# An antibody Fv against Holospora acyl carrier protein

The binder covered a patch of helices and loops on acyl carrier protein from Holospora, a surface where many charged side chains surround a few hydrophobic ones. All structures and binding effects described here were inferred by computation, not observed in experiments.

Target sequence: MGIDHSNSSVSLETKKKSVDEVFREISEILSQSVAHGKEITMESSITGTFGADSLDQIELVMDLERKFGCKISDEDISKLGTVGEIVELIMRLSSCEEKV

Starting Fv: VH: EVQLQESGAELVRPGTSVKMSCKAAGYVRKNADTGWVKQRPGHGLEWIGDIYAKFGYVNYNEKFKGKATLTADTSSSTAYMQLSSLTSEDSALYYCARKEYSLSGYKEYWGQGTLVTVSA VL: DIVMTQSPASLSASVGETVTITCRASENIDDYLTWYQQKQGKSPQLLVYNANTLAEGVPSRFSGSGSGTQFSLKINSLQPEDFGSYYCQHSYGVPQTFGTGTKLEIK

The predicted pose of the binder on its target:
């Protein structure tokens, strides 16, 4: 039973982020844009709690893509309502960039 | 105030499985992360994994993959951990911890621990 | 995995003394460091998160500091209720490993 000889260099693998990291990074983006000093929790609603309009949402998506190095599809964007949903999306997308 | 109640102590034989529970009561947030921690004398604390109950998303410590299985039931605010193929090394106190993320008001709530004793 | 090493492993001190416990990470973890207190027979309790932020209800005699790989928990003017064990834990990636622990005993 041989071990696979394929390369498994650390430089080829992306470290899996914790929920703590993703939540804090998203919260920092929101604090600088739409939160306006409001409390940020997993339950916070982008449009409801923070009052984000459609331009705010487009800018938020661009900031998320830049920060996390991912692409967020139009389909995924339409499902984003709360911070917790954004965290789940980023955690899911980050695992797609992960090399086995 | 949120309180976590873990299931009671277990005395089990090697090679079997055990499933323990962690139930949140009080005013609980819908979107919380439940972590599981092992404590043995002389070995400190070991992180087993987390489950984000609303989405069923699980992160495992690789040491515990295949040993531990994390599940949750959001309707009852209960998280579960199953330990399989038990050995004496699995005898420990197991805590659950509920993490409620907030930029300015982060909180954690810990259960009282479930003692598992694996005896031949 | 990131290894978290605490020192000292045990420490004896008197009420009123000031003590410092250190935690070292084997890799940079920025400020993703949490401190816990565990009193005998009780579950761990949150003291400090994000390296230097006191959790709600924690007395101001506790303070956390550090970033990167070196972190400290300082307890000014020890009180009888401060004796017990202290653990650090990182949350920079997965797995989120704990430190080796420090037992603080009354002298």
């Amino acid at each position: 039973m041989g071990i696979d000889h394929s390369n498994s260099s650390v430089s080829l693998e992306t470290k899996k982020k914790s929920v703590d990291e993703v939540f804090r990074e998203i919260s920092e983006i929101l604090s600088q844009s739409v939160a306006h000093g409001k409390e940020i929790t997993m339950e916070s609603s982008i449009t409801g709690t923070f009052g984000a309009d459609s331009l705010d949402q487009i800018e938020l998506v661009m900031d998320l893509e830049r920060k996390f190095g991912c692409k967020i599809s139009d389909e995924d964007i339409s499902k984003l309502g709360t911070v917790g949903e954004i965290v789940e999306l980023i955690m899911r997308l980050s695992s797609c960039e992960e090399k086995v | 105030e949120v309180q976590l109640q873990e299931s009671g102590a277990e005395l089990v034989r090697p090679g079997t499985s055990v499933k323990m529970s962690c139930k949140a009561a009080g005013y609980v947030r819908k979107n919380a992360d439940t972590g599981w921690v092992k404590q043995r004398p002389g070995h400190g604390l070991e992180w087993i994994g987390d489950i984000y109950a609303k989405f069923g998303y699980v992160n495992y410590n690789e040491k515990f993959k295949g040993k531990a299985t994390l599940t949750a039931d959001t309707s009852s605010s209960t998280a579960y951990m199953q330990l399989s193929s038990l050995t004496s090394e699995d005898s420990a106190l197991y805590y659950c911890a509920r993490k409620e993320y907030s930029l300015s008001g982060y909180k954690e709530y810990w259960g009282q621990g479930t003692l598992v004793t694996v005896s031949a | 995995d990131i290894v978290m090493t605490q020192s000292p492993a045990s420490l004896s001190a008197s009420v009123g003394e000031t003590v410092t416990i250190t935690c070292r990470a084997s890799e940079n973890i920025d400020d993703y460091l949490t401190w816990y207190q565990q009193k005998q027979g009780k579950s761990p309790q949150l003291l400090v998160y994000n390296a230097n932020t006191l959790a709600e209800g924690v007395p101001s005699r506790f303070s956390g500091s550090g970033s990167g790989t070196q972190f400290s928990l300082k307890i000014n003017s020890l009180q009888p209720e401060d004796f017990g064990s202290y653990y650090c834990q990182h949350s920079y990636g997965v797995p989120q490993t704990f430190g080796t622990g420090t037992k603080l005993e009354i002298k």

Numbering runs sequentially along each chain, without an antibody numbering scheme. Binder residues are marked VH or VL, and unmarked residues belong to the target. Each mutant was made from, and compared with, the best design so far, called the parent sequence.

## 1. VL Gly93 to Thr

VL Gly93, in CDR-L3, hydrogen-bonded to Glu21 through its backbone. The takeaway for this mutation was that predicted binding held steady, so the parent sequence stayed. The threonine lay against Lys15, Lys16 and Lys17, and VL Glu27 gained a salt bridge with Lys15. These contacts may only have compensated for the lost hydrogen bond.

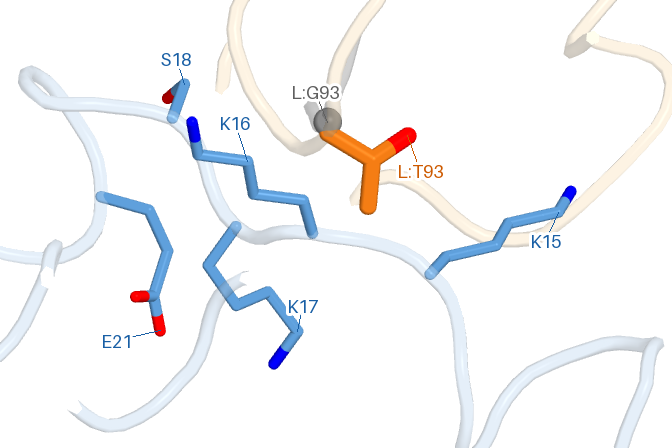
VL Gly93 to Thr near Lys15, Lys16, Lys17 and Glu21, with the old side chain gray, the new one orange and target residues blue. The close-ups each come from a single predicted structure, whose polar contacts are dashed; only those that persist from model to model count as bonds in the text.

## 2. VL Ser91 to Glu

VL Ser91, also in CDR-L3, hydrogen-bonded to Ser18 and Asp20 and sat against the latter. The mutant's predicted binding fell far below that of the parent sequence, and it was discarded. No reliable complex emerged. A longer, negative side chain beside Asp20 probably brought both crowding and repulsion.

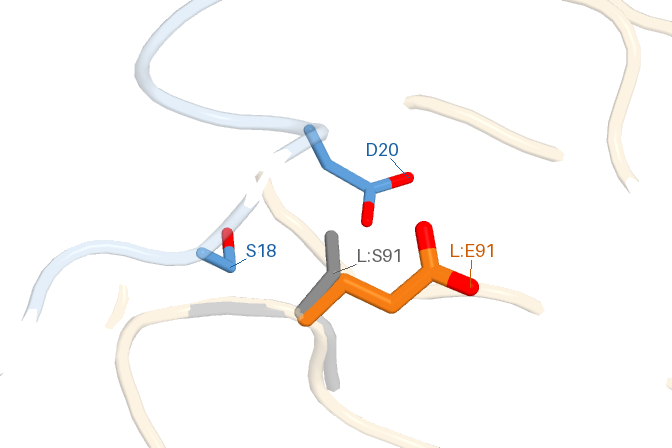
VL Ser91 to Glu, with Ser18 and Asp20.

## 3. VH Val58 to Thr and VL Gly93 to Ser

VH Val58, in CDR-H2, only grazed Lys16, while VL Gly93 made its backbone bond to Glu21. Introduced into the parent sequence, the pair produced a large loss in predicted binding and was dropped. The mutant could not be placed on the target with confidence. The old contacts do not explain why such modest changes cost so much.

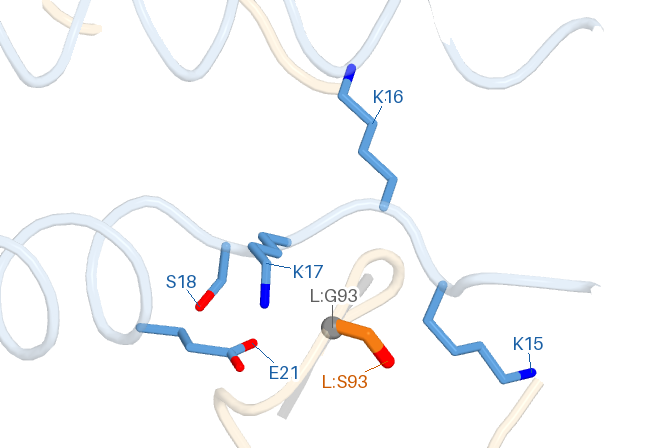
VL Gly93 to Ser, with Lys15, Lys16, Lys17 and Glu21.

## 4. VH Ser102 to His

VH Ser102, in CDR-H3, hydrogen-bonded to Glu39. The computed binding call was a loss, and the parent sequence stood. The histidine rested on Thr41 instead, and VH Asn31 lost its backbone bond to Glu43. The ring may have been too bulky to sit here without disturbing nearby contacts.

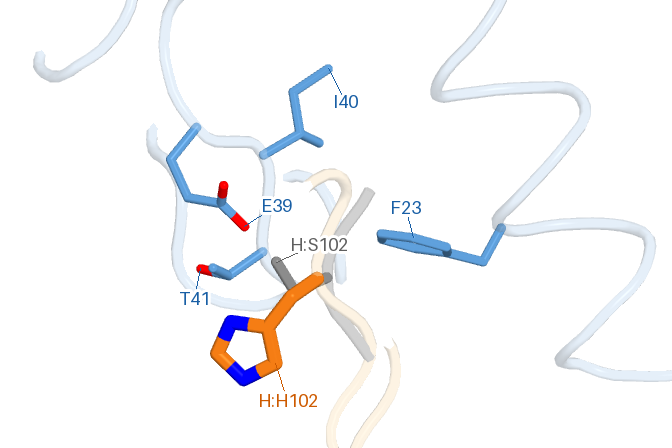
VH Ser102 to His, with Glu39, Ile40 and Thr41.

## 5. VH Lys30 to Tyr and VL Tyr92 to Asn

VH Lys30, in CDR-H1, made a backbone hydrogen bond to Glu43, and VL Tyr92, in CDR-L3, lay against Glu21. Predicted affinity after these mutations was essentially unchanged, and neither was kept. The new tyrosine leaned on Glu43, and the asparagine's backbone bonded to Lys15. VH Tyr52 reached Val19, but VH Asn31 lost contacts with Met42 and Glu43, so gains and losses seem to have cancelled.

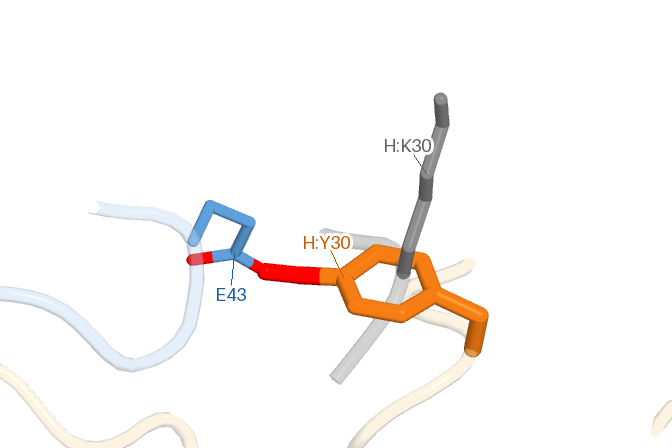
VH Lys30 to Tyr, with Glu43.

## 6. VH Ser104 to Arg and VL Tyr92 to Leu

VH Ser104, in CDR-H3, hydrogen-bonded to Glu39, while VL Tyr92 covered Glu21. Here the modelled binding stayed about level, and the parent sequence was retained. The arginine formed a salt bridge with Glu39 and bonded to the backbones of Gly37 and Lys38; the leucine still touched Glu21. Exposed polar contacts often add little because they replace bonds to water.

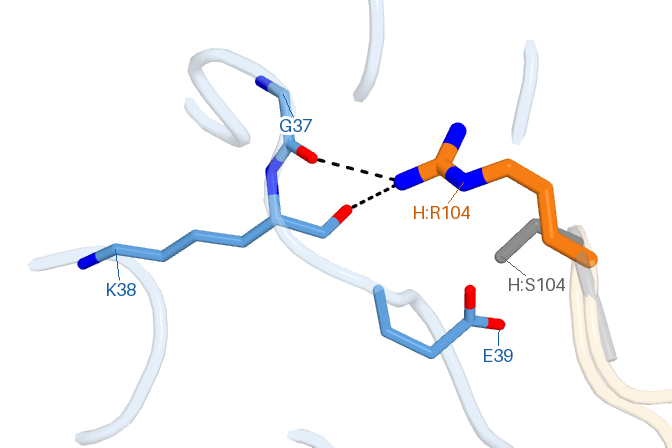
VH Ser104 to Arg, with Gly37, Lys38 and Glu39.

## 7. VL Val94 to Ser

VL Val94, in CDR-L3, shared a backbone-to-backbone hydrogen bond with Lys16. The mutant's predicted binding paralleled that of the parent sequence, which remained in place. The serine only brushed Lys16, suggesting that the original bond contributed little.

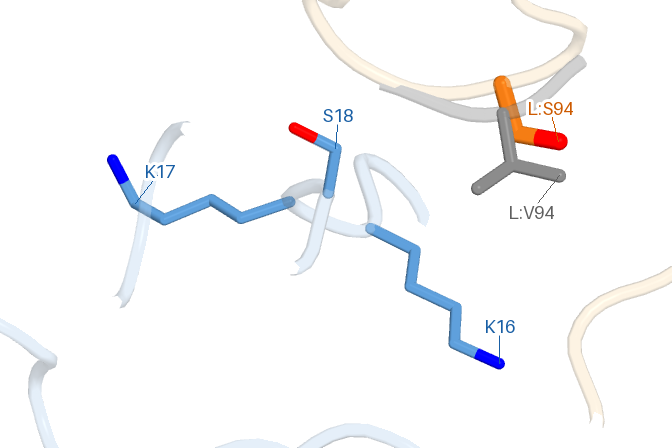
VL Val94 to Ser, with Lys16, Lys17 and Ser18.

## 8. VH Leu103 to Val

VH Leu103, in CDR-H3, rested on Ile40 and paired with its backbone. Placed in the parent sequence, valine produced a gain in predicted binding, and this mutant became the new parent sequence. It kept the Ile40 contacts, reached Phe23 and added a backbone bond to Glu39, while VH Tyr52 gained contact with Glu88. The shorter, branched side chain probably let the loop settle closer to the hydrophobic patch.

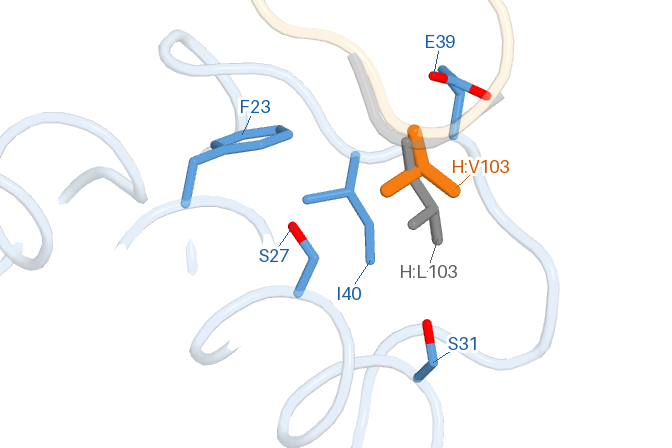
VH Leu103 to Val, with Phe23, Glu39 and Ile40.

## 9. VL Asn50 to Thr and VL Gly93 to Tyr

VL Asn50, in CDR-L2, hydrogen-bonded to Arg24, and VL Gly93 bonded to Glu21. The predicted call for the pair was no change, so it was set aside. The threonine scarcely reached Arg24, while the tyrosine lay on Lys15 and Lys17. As in mutant 1, VL Glu27 paired with Lys15, perhaps offsetting the lost bonds.

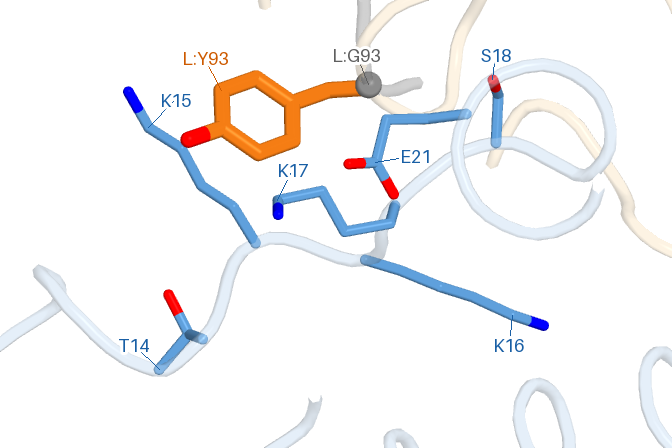
VL Gly93 to Tyr, with Lys15, Lys17 and Glu21.

## 10. VH Tyr101 to Ile and VL Ser91 to Asn

VH Tyr101, in CDR-H3, nestled among Val19, Asp20, Phe23 and Met42, and VL Ser91 held Ser18 and Asp20. Predicted affinity was sharply reduced, and the mutant was rejected. The Fv adopted a different pose, with the isoleucine on Ile58 and the asparagine's backbone bonded to Lys71. Either mutation, or both, could have undermined the original site.

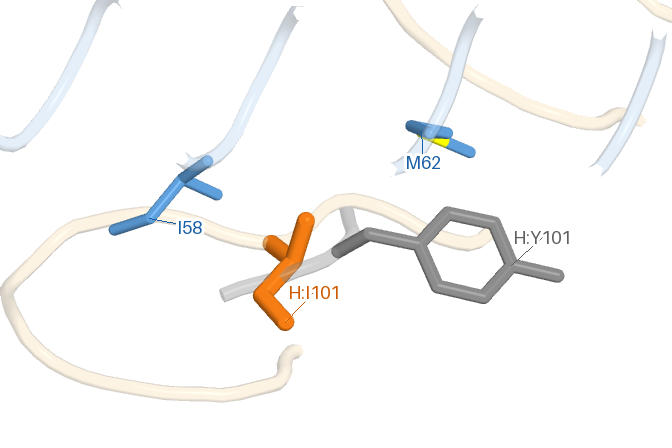
VH Tyr101 to Ile near Ile58 and Met62, with the old binder laid onto the new pose.

## 11. VL Gly93 to Leu

VL Gly93 still made its backbone bond to Glu21. The upshot for leucine was that predicted binding held steady, leaving the parent sequence as it was. Like threonine and tyrosine, it lay against Lys15 and Lys17, and the salt bridge from VL Glu27 to Lys15 appeared again. The position evidently had room for larger side chains but gained little from them.

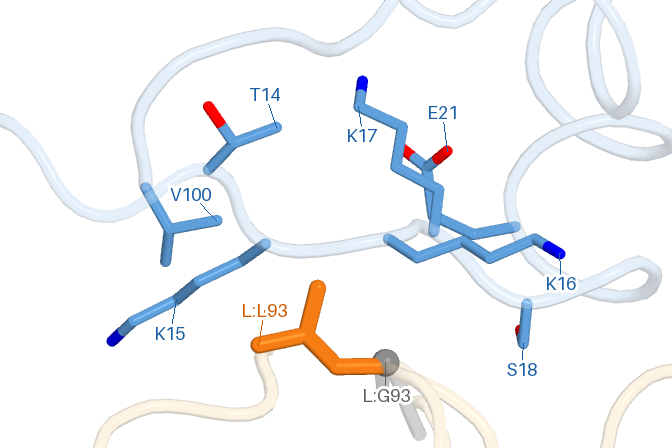
VL Gly93 to Leu, with Lys15, Lys17 and Glu21.

## 12. VH Tyr101 to Asn and VL Asn50 to Arg

VH Tyr101 filled the space among Val19, Asp20, Phe23 and Met42, and VL Asn50 bonded to Arg24. This mutant greatly underperformed the parent sequence in predicted binding and went no further. It had no dependable pose. Losing the aromatic ring probably left the hydrophobic patch uncovered, but an arginine facing Arg24 could also have been responsible.

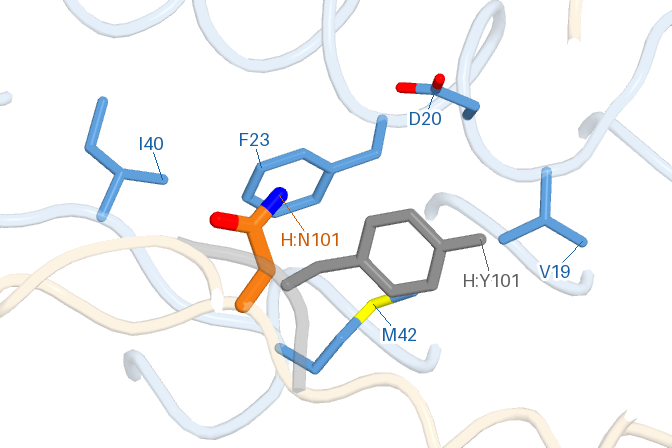
VH Tyr101 to Asn near Val19, Asp20, Phe23 and Met42, with the mutant laid onto the earlier design's pose.

## 13. VH Lys54 to Ile and VL Tyr92 to Lys

VH Lys54, in CDR-H2, formed a salt bridge with Glu85, and VL Tyr92 lay on Glu21. Together the mutations produced a gain in predicted binding, and both entered the parent sequence. The isoleucine made no lasting target contact, whereas the lysine stayed against Glu21 and added a salt bridge to it. VL Glu27 also paired with Lys15, and VH Asn31 bonded to the Met42 backbone. Charge pairing at Glu21 is a plausible reason, although neither mutation was tested alone.

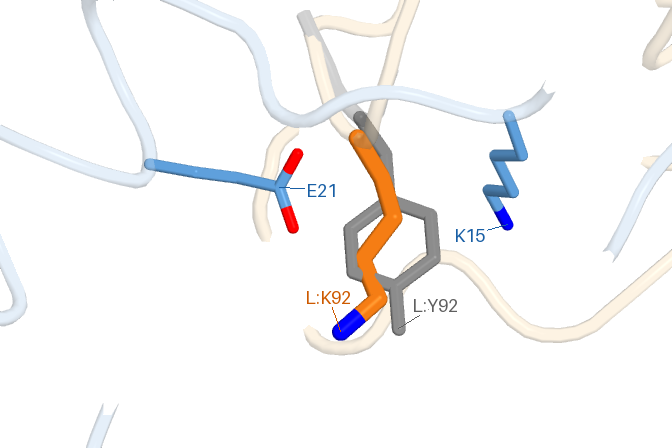
VL Tyr92 to Lys, with Lys15 and Glu21.

## 14. VL Lys92 to Arg and VL Gln96 to Ala

VL Lys92 paired with Glu21, and VL Gln96, at the end of CDR-L3, lightly touched Ser18. The computed binding call was no change, and the parent sequence was kept. Arginine preserved the salt bridge, while alanine had no consistent contact. Either positive side chain seemed to serve, and the glutamine appeared dispensable.

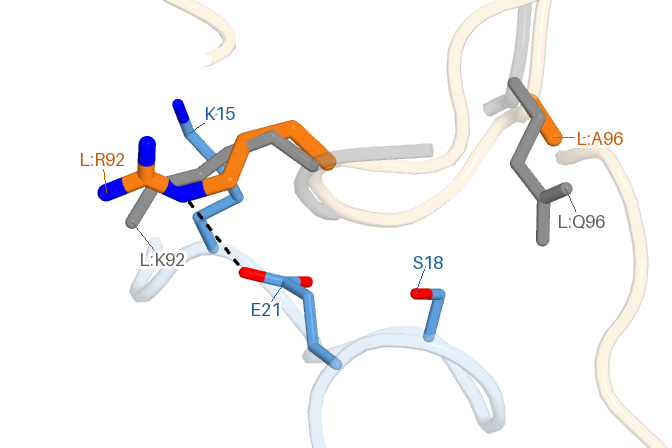
VL Lys92 to Arg and VL Gln96 to Ala, with Lys15, Ser18 and Glu21.

## 15. VH Phe55 to Arg, VH Lys99 to Arg and VH Ser104 to Arg

VH Phe55, in CDR-H2, lay on Glu85 and Glu88. In CDR-H3, VH Lys99 had no stable contact, and VH Ser104 now only skimmed Glu39. Predicted affinity improved, and all three arginines joined the parent sequence.

VH Arg55 lay on Glu88 and bonded to it through the backbone, as did neighboring VH Gly56. VH Arg99 formed a salt bridge with Asp20, and VH Arg104 touched Glu39 and bonded to the Gly37 backbone. VH Asn31 gained contacts with Thr82 and Gly84, though hydrogen bonds to Lys16 were lost. Long positive side chains probably suited these acidic sites, but the gain cannot be assigned to any one of them.

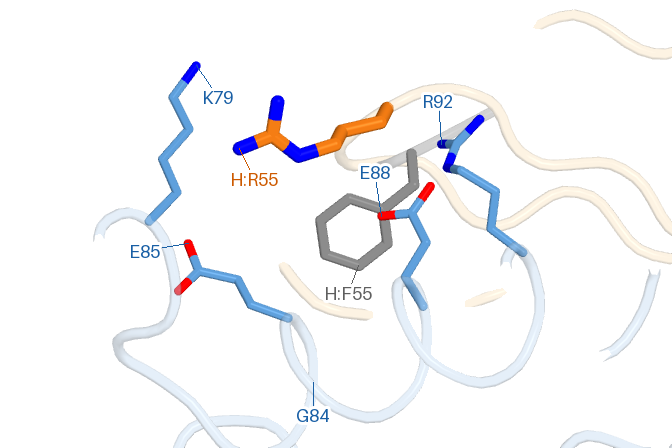
VH Phe55 to Arg, with Gly84, Glu85, Glu88 and Arg92.

## 16. VH Gly56 to Ser and VL Ser91 to Asp

VH Gly56 made its backbone bond to Glu88, and VL Ser91 bonded to Ser18 and Asp20. The takeaway was that predicted binding deteriorated, so both mutations were dropped. The new serine barely met Glu88. The aspartate kept the backbone bond to Ser18 but put a negative charge beside Asp20, which lost its bond from VH Tyr101 while gaining one from VH Tyr106. Repulsion would fit mutant 2, although the loosened hold on Glu88 may also have mattered.

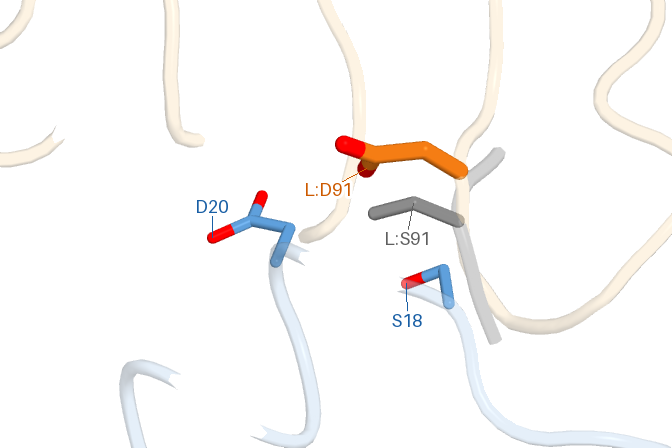
VL Ser91 to Asp, with Ser18 and Asp20.

## 17. VH Tyr52 to Ile, VH Val58 to Thr and VH Ser102 to Gly

VH Tyr52, in CDR-H2, rested on Gly84 and Glu88, VH Val58 had no regular contact, and VH Ser102 bonded to Glu39. The mutant's predicted binding roughly matched that of the parent sequence, which was retained. The isoleucine touched Val19 and Glu88, and the threonine and glycine made only glancing contacts. Restored hydrogen bonds from VH Tyr57 and VH Asn59 to Lys16 may have balanced the losses. The tolerance of glycine suggests that histidine's problem in mutant 4 was bulk more than the missing bond.

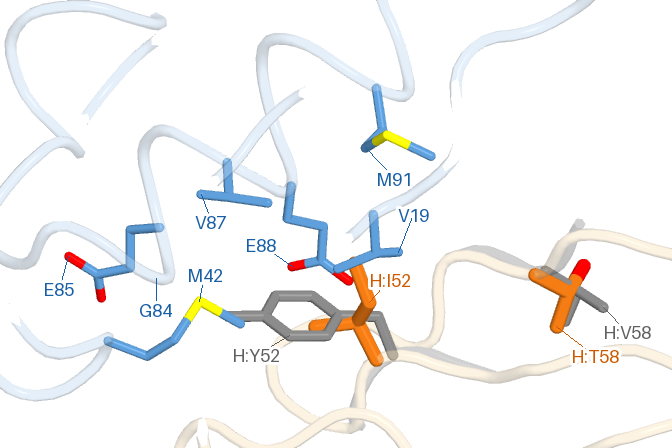
VH Tyr52 to Ile and VH Val58 to Thr, with Val19, Gly84, Glu88 and Met91.

## The final design and what the target wants

The best design was mutant 15, with a confidently modelled interface and far better predicted binding than the start. It carried VH Ile54, Arg55, Arg99, Val103 and Arg104, together with VL Lys92.

Final Fv: VH: EVQLQESGAELVRPGTSVKMSCKAAGYVRKNADTGWVKQRPGHGLEWIGDIYAIRGYVNYNEKFKGKATLTADTSSSTAYMQLSSLTSEDSALYYCARREYSVRGYKEYWGQGTLVTVSA VL: DIVMTQSPASLSASVGETVTITCRASENIDDYLTWYQQKQGKSPQLLVYNANTLAEGVPSRFSGSGSGTQFSLKINSLQPEDFGSYYCQHSKGVPQTFGTGTKLEIK

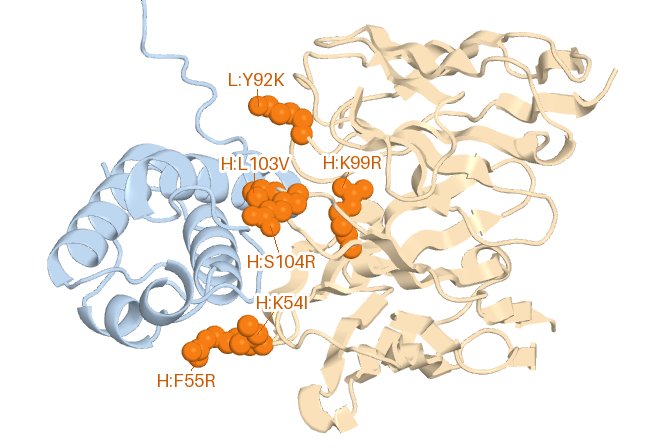
The whole final complex, with the target pale blue, the binder pale orange and side chains that differ from the start as orange spheres.

The predictions favor covering the hydrophobic patch of Val19, Phe23, Ile40 and Met42 with an aromatic ring at VH 101 and a compact valine at VH 103, separated by a small residue. Beside this patch, they favor serine at VL 91 to hold Ser18 and Asp20. The final interface also drew on VH Asn31 at Met42 and Glu43, VH Gly56 and Tyr57 at Glu88, and VL Asp31 and Tyr32 at Arg24.

Around that core, the predictions favor positive side chains facing acidic ones: lysine or arginine at VL 92 for Glu21, and arginines at VH 99, 55 and 104 near Asp20, Glu88 and Glu39. These were only tested in combinations. Extra contacts with the stretch from Lys15 to Lys17 brought little on their own.

The changes to avoid, by these predictions, are an acid at VL 91 and a bulky ring at VH 102. Replacing VH Tyr101 also looks risky, as do arginine at VL 50, serine at VH 56 and serine at VL 93, though each was tried only alongside another mutation.